Target, an Hpt domain-containing protein from Erythrobacteraceae: MRMLPRSLDTALATAVGPDPALHRELRDALLESVERQVDLLRQARGDAHWYTVSARIRGLAVSFMDEDLTTVADAALLSAPGEPVVIDELTRWIEQTREEPIPG

Starting nanobody, numbered sequentially along the chain: QVQLQESGGGLVQAGGSLRLSCAASGTTFSENSYGWYRQAPGKERELVAGILIGGKTLYADSVKSRFTISRDNAKNTVYLQMNSLKPEDTAVYYCAAIDYTPTISRYWGQGTQVTVSS

Predicted structure:
Amino acid sequence: MRMLPRSLDTALATAVGPDPALHRELRDALLESVERQVDLLRQARGDAHWYTVSARIRGLAVSFMDEDLTTVADAALLSAPGEPVVIDELTRWIEQTREEPIPG
Amino acid sequence: QVQLQESGGGLVQAGGSLRLSCAASGTTFSENSYGWYRQAPGKERELVAGILIGGKTLYADSVKSRFTISRDNAKNTVYLQMNSLKPEDTAVYYCAAIDYTPTISRYWGQGTQVTVSS
């Protein structure tokens, strides 16, 4: 999976205007929050825990209007705990989001 | 609240086809994700196919290219077209829905039996 379209940068610019420092702060906050939830998901030991954490990830994705992350979270909600494809897709989202250039 | 009713199961010979239906009520159909799961005797329930809000579909490797999930928003119904059935596909098939409002909730149907004879 890859992030297409990359609407996160557009949504952040709309919310906070062209200030690069504030834009970077919000993107970093989303990234940190998602990383924490993915770590919990890797440790999930049952359907209820997996489902709860997947729902939190979806909530984050919707709040920041990230369609790619929303799609992966929706797949997680349908999947069995520990599904490697879901974990791999979330990990790729994190790596891709960390590597995206910040508009200037 | 959300109610799911499966139908279309039955006995079929290997190589045959069946179409399962899952009628949904008590929810805004088009704003949910849906999945078909199956559970064979002595095995854990597994996801067979899923369809997300945006229309993206997911399939288990064991059924890829043989099964097709789809939905008809006008009929509030999710379908599973099952072709080239094998005895290994014998299971109770369950429909599930993820309803996102007001909170994210998962609902299950009662199941429909599919038996594939050799």

Every structure and every effect on binding described here comes from computation rather than experiment.

## Candidate 1: G35F

G35F, in CDR1 of the binder, is predicted to impair binding. Gly35 only grazes the target's Leu78, and with phenylalanine there the complex cannot be modelled reliably. An aromatic ring could suit a leucine neighbor, but the space left by glycine may be too small for one.

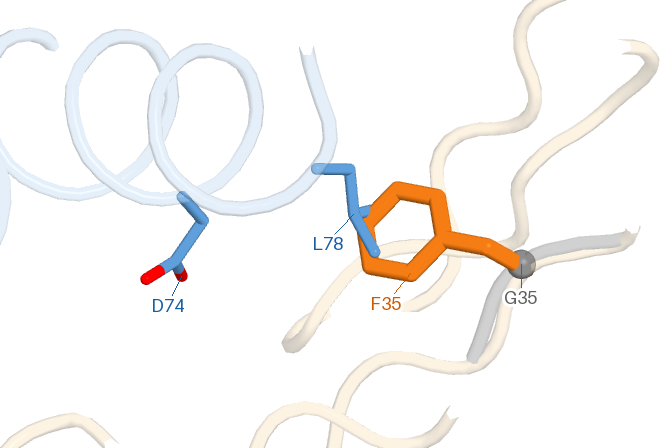
G35F overlaid on the parent pose near Asp74 and Leu78, with the old side chain gray, the new one orange and target residues blue. These views use one predicted model apiece and draw its polar contacts as dashes; some don't hold up in repeat predictions, and the text doesn't count them.

## Candidate 2: R106D

With R106D in CDR3, predicted binding is much weaker. Arg106 forms a salt bridge with the target's Asp47, lies against its Tyr51 and makes a backbone hydrogen bond to that tyrosine. The mutant has no dependable binding mode. Aspartate probably offers too little length to cover the ring, and it brings negative charge toward an acidic residue.

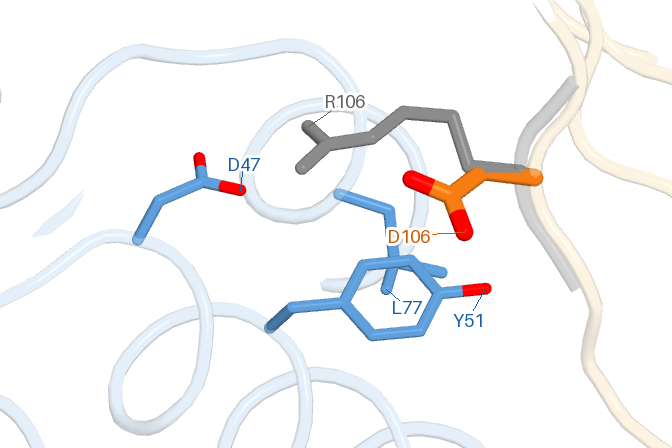
R106D overlaid on the parent pose, with target Asp47, Tyr51 and Leu77.

## Candidate 3: G35N

G35N is predicted to be strongly deleterious. The glycine's faint contact with target Leu78 gives way to an uncertain docking arrangement. Both an aromatic ring and a smaller amide fare poorly here, suggesting that this CDR1 position has little room for a side chain. Burying a polar group beside leucine may add a further cost.

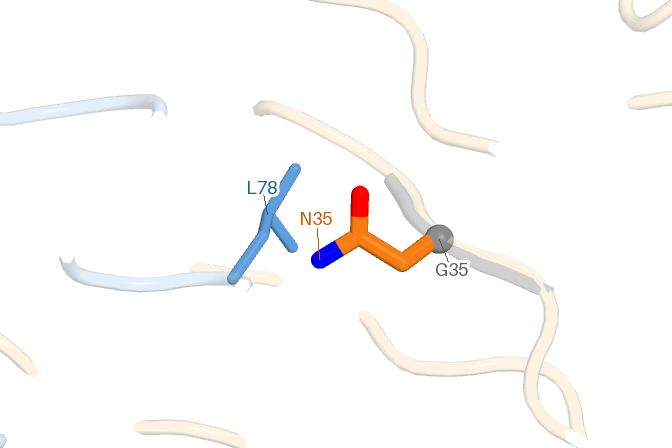
G35N overlaid on the parent pose, beside target Leu78.

## Candidate 4: L52F

The CDR2 mutation L52F is predicted to weaken binding. Leu52 rests against Thr71, Asp74 and Ala75 on a target helix, whereas the phenylalanine variant cannot be placed with confidence. Both side chains are hydrophobic, so shape is the likelier issue: a broad, rigid ring may fit this surface less well than leucine.

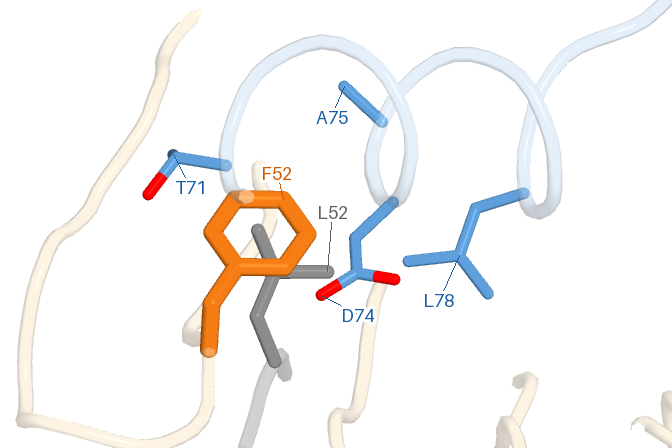
L52F with target Thr71, Asp74, Ala75 and Leu78.

## Candidate 5: S33D

S33D, in CDR1, is predicted to be highly damaging. Ser33 sits at the margin of contact with the target's Asp74 and Leu78, and no reliable complex emerges after the change. The larger carboxylate plausibly suits neither neighbor, since one carries the same charge and the other is hydrophobic.

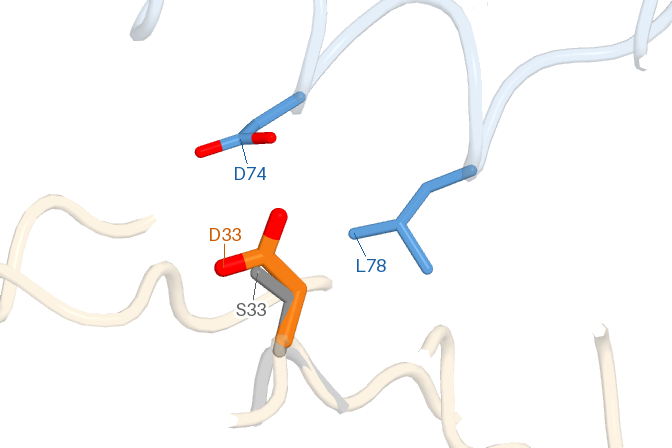
S33D overlaid on the parent pose, near target Asp74 and Leu78.

## Candidate 6: I53L

I53L is predicted to be neutral. Isoleucine and leucine at this CDR2 position both just brush the target's Arg58 and Asp74. Moving a branch on such a peripheral side chain apparently matters little, and the parent sequence keeps Ile53.

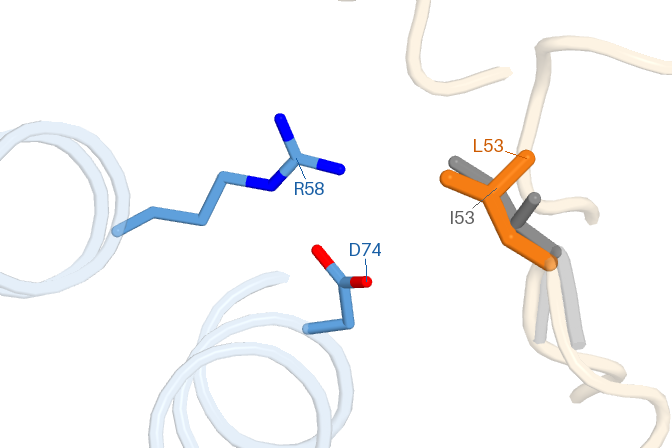
I53L with target Arg58 and Asp74.

## Candidate 7: S33H

The S33H mutant is predicted to bind far more weakly. Serine's light contact with target Asp74 and Leu78 is again replaced by an unresolved binding mode. Histidine lacks aspartate's negative charge, so repulsion cannot explain both results. Limited space at this CDR1 position could.

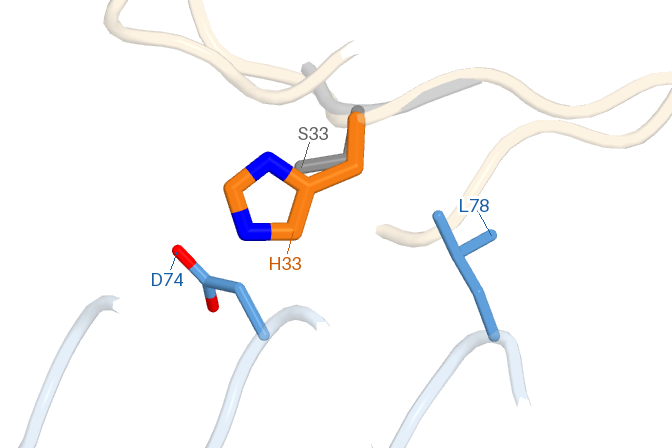
S33H overlaid on the parent pose, near target Asp74 and Leu78.

## Candidate 8: I104Q

I104Q, in CDR3, is predicted to impair binding severely. Ile104 nestles among the target's Tyr51, Ala55, Arg58 and Leu77, while its backbone hydrogen-bonds to Tyr51. The glutamine variant has no trustworthy placement. Its longer, flexible side chain probably fits this largely nonpolar patch poorly and may leave the amide without partners.

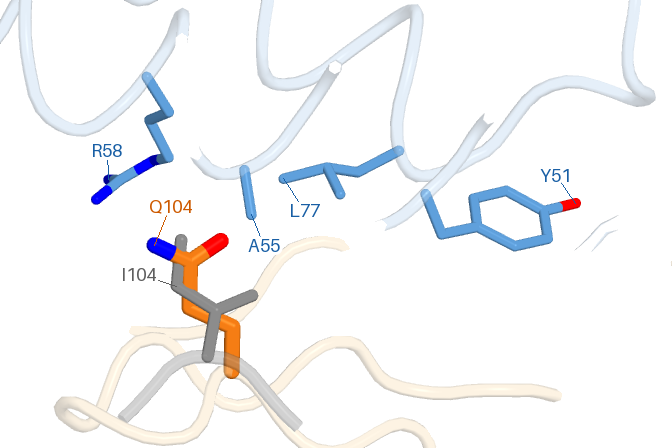
I104Q with target Tyr51, Ala55, Arg58 and Leu77.

## Candidate 9: G50R

Predicted binding is far weaker with G50R in CDR2. Like the binder's Gly35, Gly50 makes only glancing contact with target Leu78. The arginine mutant does not settle into a credible complex, perhaps because a long, charged side chain occupies space that the leucine needs.

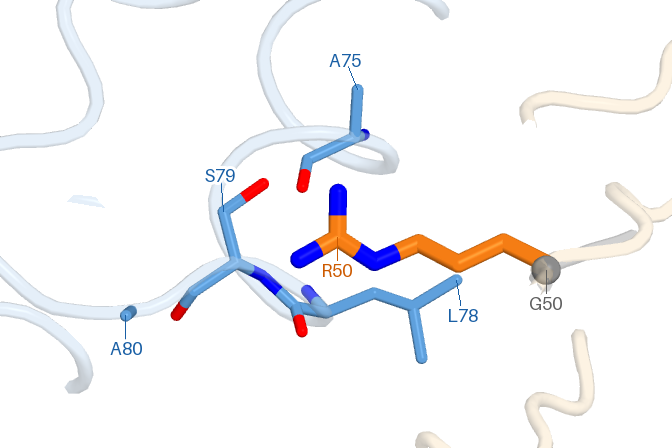
G50R overlaid on the parent pose, with target Ala75, Leu78, Ser79 and Ala80.

## Candidate 10: D99E

D99E, in CDR3, is predicted to improve binding. Neither aspartate nor glutamate contacts the target consistently, although the binder's Lys56 now reaches target Thr71. The extra methylene preserves the charge and may shift the loop, but the local contacts do not explain the gain. Glu99 is carried forward in the new parent sequence.

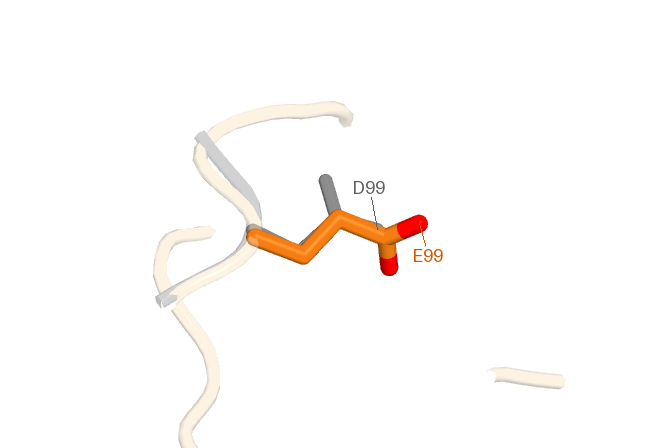
D99E, with no target residue near enough to be drawn.

## Candidate 11: I104A

I104A is predicted to be deleterious. In the current parent sequence, Ile104 touches the target's Tyr51, Ala55 and Leu77, and alanine retains only Leu77. The binder's Tyr100 also loses its packing against target Asp74. A lone methyl group seems to underfill the patch, which may loosen nearby parts of CDR3.

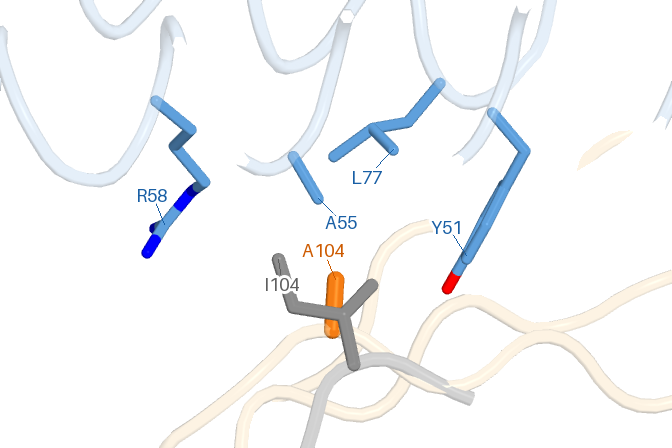
I104A with target Tyr51, Ala55, Arg58 and Leu77.

## Candidate 12: I104E

With I104E, the binder is predicted to bind much more weakly. Isoleucine's fit against target Tyr51, Ala55 and Leu77 gives way to an indeterminate pose. Although the target's Arg58 is nearby, glutamate probably shares glutamine's unsuitable shape and pays for placing a charge against nonpolar surface.

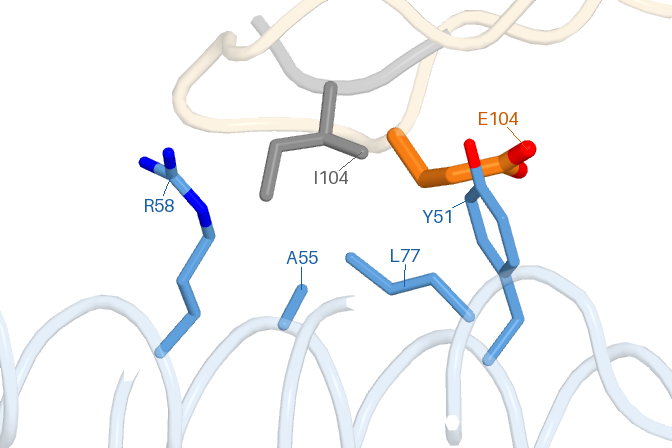
I104E overlaid on the parent pose, with target Tyr51, Ala55, Arg58 and Leu77.

## Candidate 13: I104W

I104W is predicted to be severely damaging. No dependable arrangement replaces the isoleucine's contacts with target Tyr51, Ala55 and Leu77. Tryptophan supplies ample hydrophobic surface, but its fused rings are probably too bulky. Taken with the alanine result, this suggests a narrow range of acceptable sizes.

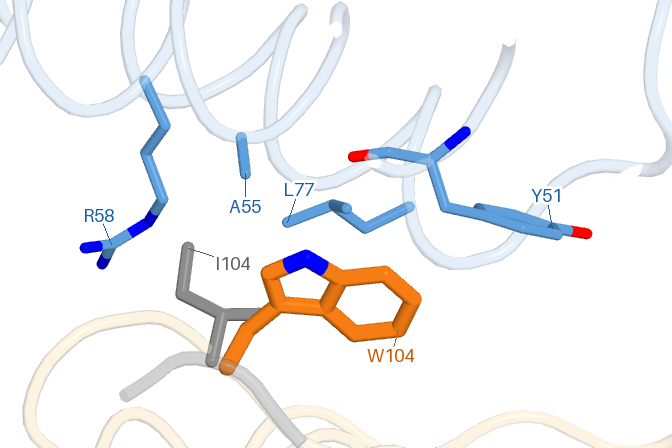
I104W with target Tyr51, Ala55, Arg58 and Leu77.

## Candidate 14: R106K

With R106K, predicted binding is stronger. Lysine keeps arginine's packing against target Tyr51 and the backbone hydrogen bond to it. The salt bridge with target Asp47 disappears, and Lys106 instead hydrogen-bonds to the backbone of target Leu77. The binder's Lys56 also loses its contact with target Thr71.

The salt bridge thus appears dispensable when a long, positive side chain can cover the tyrosine and find another acceptor. Lys106 joins Glu99 in the parent sequence.

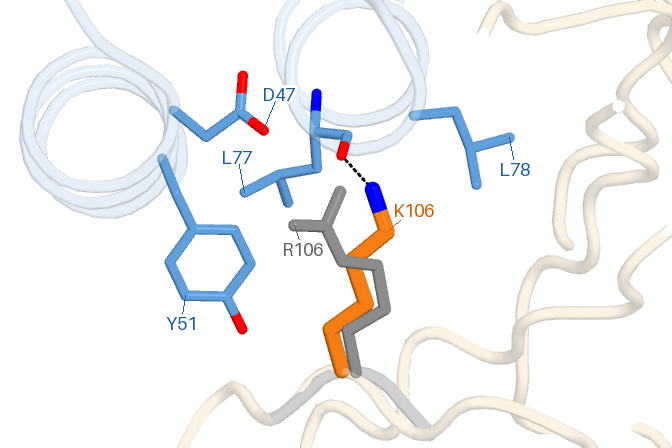
R106K with target Asp47, Tyr51, Leu77 and Leu78.

## Candidate 15: L52N

L52N is predicted to impair binding. Leu52 lies against the target's Asp74 and Ala75 in the parent sequence, but the mutant docks differently, with Asn52 against Ser79 in a target loop. Asparagine is roughly leucine's shape but polar. Together with the phenylalanine result, this suggests that the helix surface favors both leucine's shape and its nonpolar character.

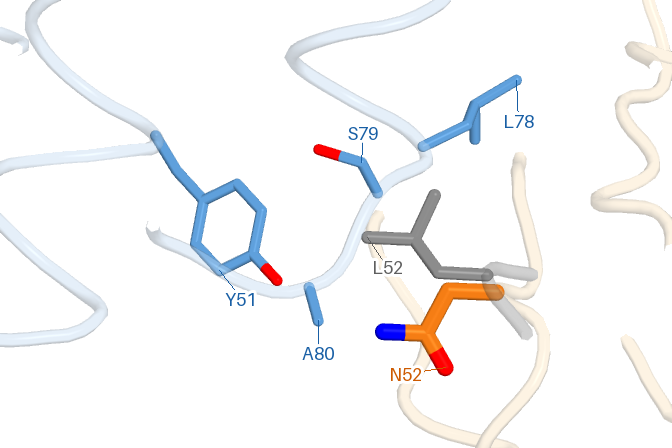
L52N with the parent binder overlaid on the new pose, near target Tyr51, Leu78, Ser79 and Ala80.

## Candidate 16: G54N

The CDR2 mutation G54N is predicted to be beneficial. Gly54 has no persistent contact with the target, whereas Asn54 forms a hydrogen bond with its Thr71. That bond probably accounts for the gain, as a short amide is a good partner for a threonine hydroxyl. Asparagine also adopts many of the turn conformations common for glycine. Asn54 is added to the parent sequence alongside Glu99 and Lys106.

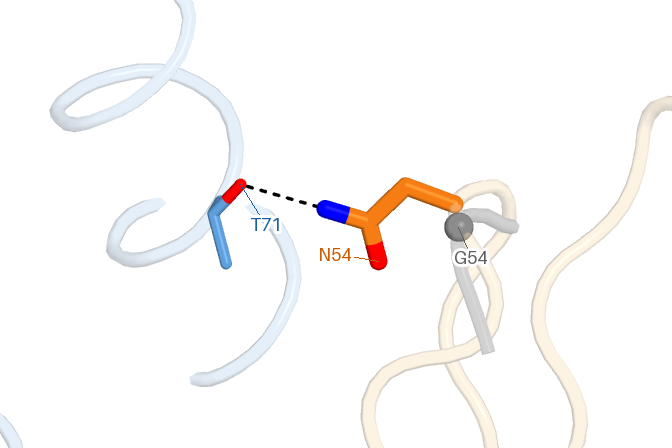
G54N beside target Thr71.

## Candidate 17: I104T

I104T is predicted to be tolerated, leaving binding about the same. Threonine keeps the backbone hydrogen bond to target Tyr51 and the contacts with Tyr51, Ala55 and Leu77, losing only the one that Ile104 makes with Arg58 in this parent sequence. Both residues branch at the beta carbon, so compact, branched shape seems to matter more than strict hydrophobicity. Ile104 is retained.

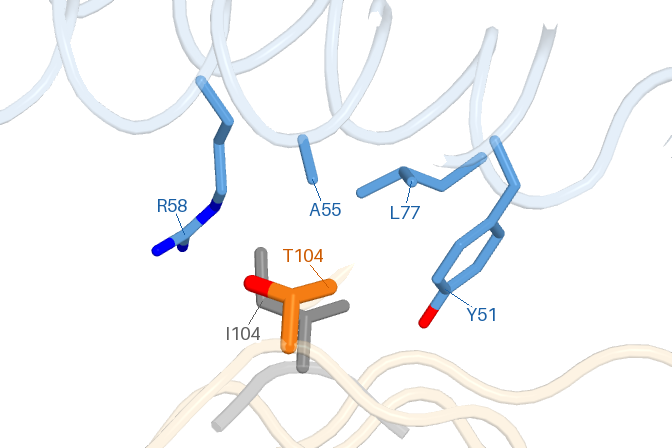
I104T with target Tyr51, Ala55, Arg58 and Leu77.

## Candidate 18: I98Y

The I98Y mutant is predicted to bind more weakly. Ile98, in CDR3, sits against the target's Leu77 and Leu78. Tyrosine keeps Leu78 but exchanges Leu77 for Asp74 and Ala75 as the binder shifts to another pose. The ring may be too large for the original fit against the leucine pair, and the mutation is not kept.

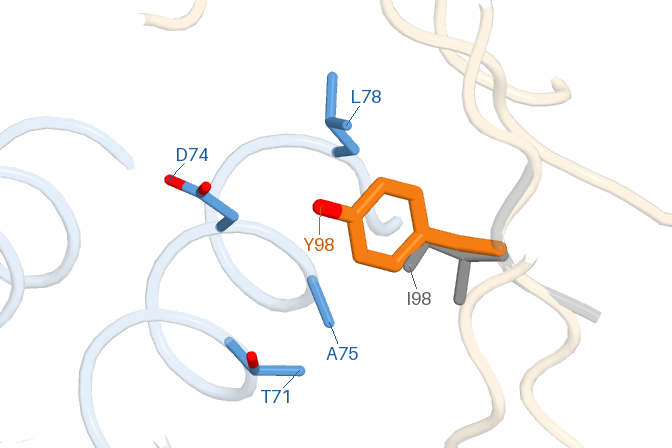
I98Y with the parent binder overlaid on the new pose, near target Thr71, Asp74, Ala75 and Leu78.

## Candidate 19: K106T

K106T is predicted to be strongly deleterious. Lysine's packing and backbone hydrogen bond with target Tyr51 are lost, as is its bond to the backbone of target Leu77. The binder reorients, leaving Thr106 only skimming target Thr71. Like aspartate, threonine is short and lacks positive charge, and either feature could explain the loss. The parent sequence keeps Lys106.

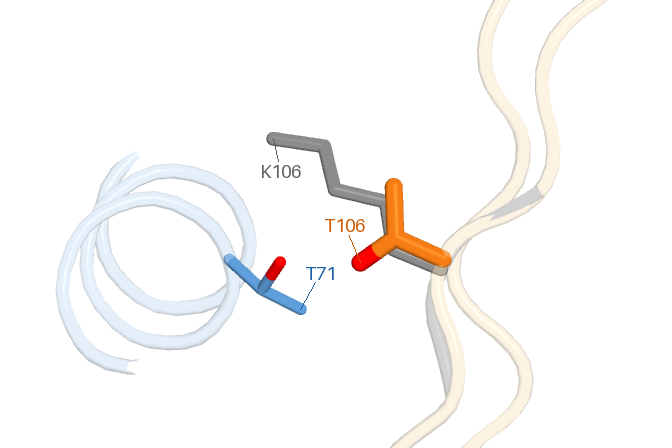
K106T with the parent binder overlaid on the new pose, near target Thr71.

## What the target favors

The best design combines G54N, D99E and R106K: QVQLQESGGGLVQAGGSLRLSCAASGTTFSENSYGWYRQAPGKERELVAGILINGKTLYADSVKSRFTISRDNAKNTVYLQMNSLKPEDTAVYYCAAIEYTPTISKYWGQGTQVTVSS

Its interface is modelled with confidence, and it is predicted to bind far more tightly than the starting nanobody.

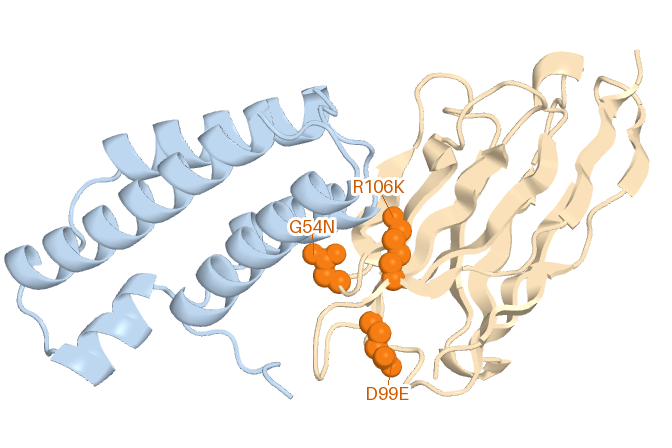
The final complex, with the target pale blue, the binder pale orange and the side chains that differ from the start as orange spheres.

The predictions favor close-fitting aliphatic side chains on the target helix bearing Thr71, Asp74, Ala75, Leu77 and Leu78. Binder Leu52 covers the first three and Ile98 the leucine pair, while Asn54 adds a hydrogen bond to Thr71. In the binder's framework, Leu47 meets target Leu78, Tyr37 hydrogen-bonds to that residue's backbone, and nearby CDR2 residue Leu58 meets target Ala75. Binder Tyr100 lies against target Arg58 and Asp74 and hydrogen-bonds to the latter. These last four binder positions are untested.

Target Tyr51 is the other anchor, forming hydrogen bonds with the backbone of binder residues 104 to 106. The models favor a compact, beta-branched residue at 104, either isoleucine or threonine, and a long, positive one at 106, with lysine ahead of arginine. Glutamate is preferred to aspartate at binder position 99, for no clear structural reason.

The predictions argue against enlarging the binder's Ser33, Gly35 or Gly50, which lie close to target Leu78. They also disfavor aromatic rings at binder positions 52, 98 and 104, asparagine at 52, alanine or long polar side chains at 104, and short residues lacking positive charge at 106.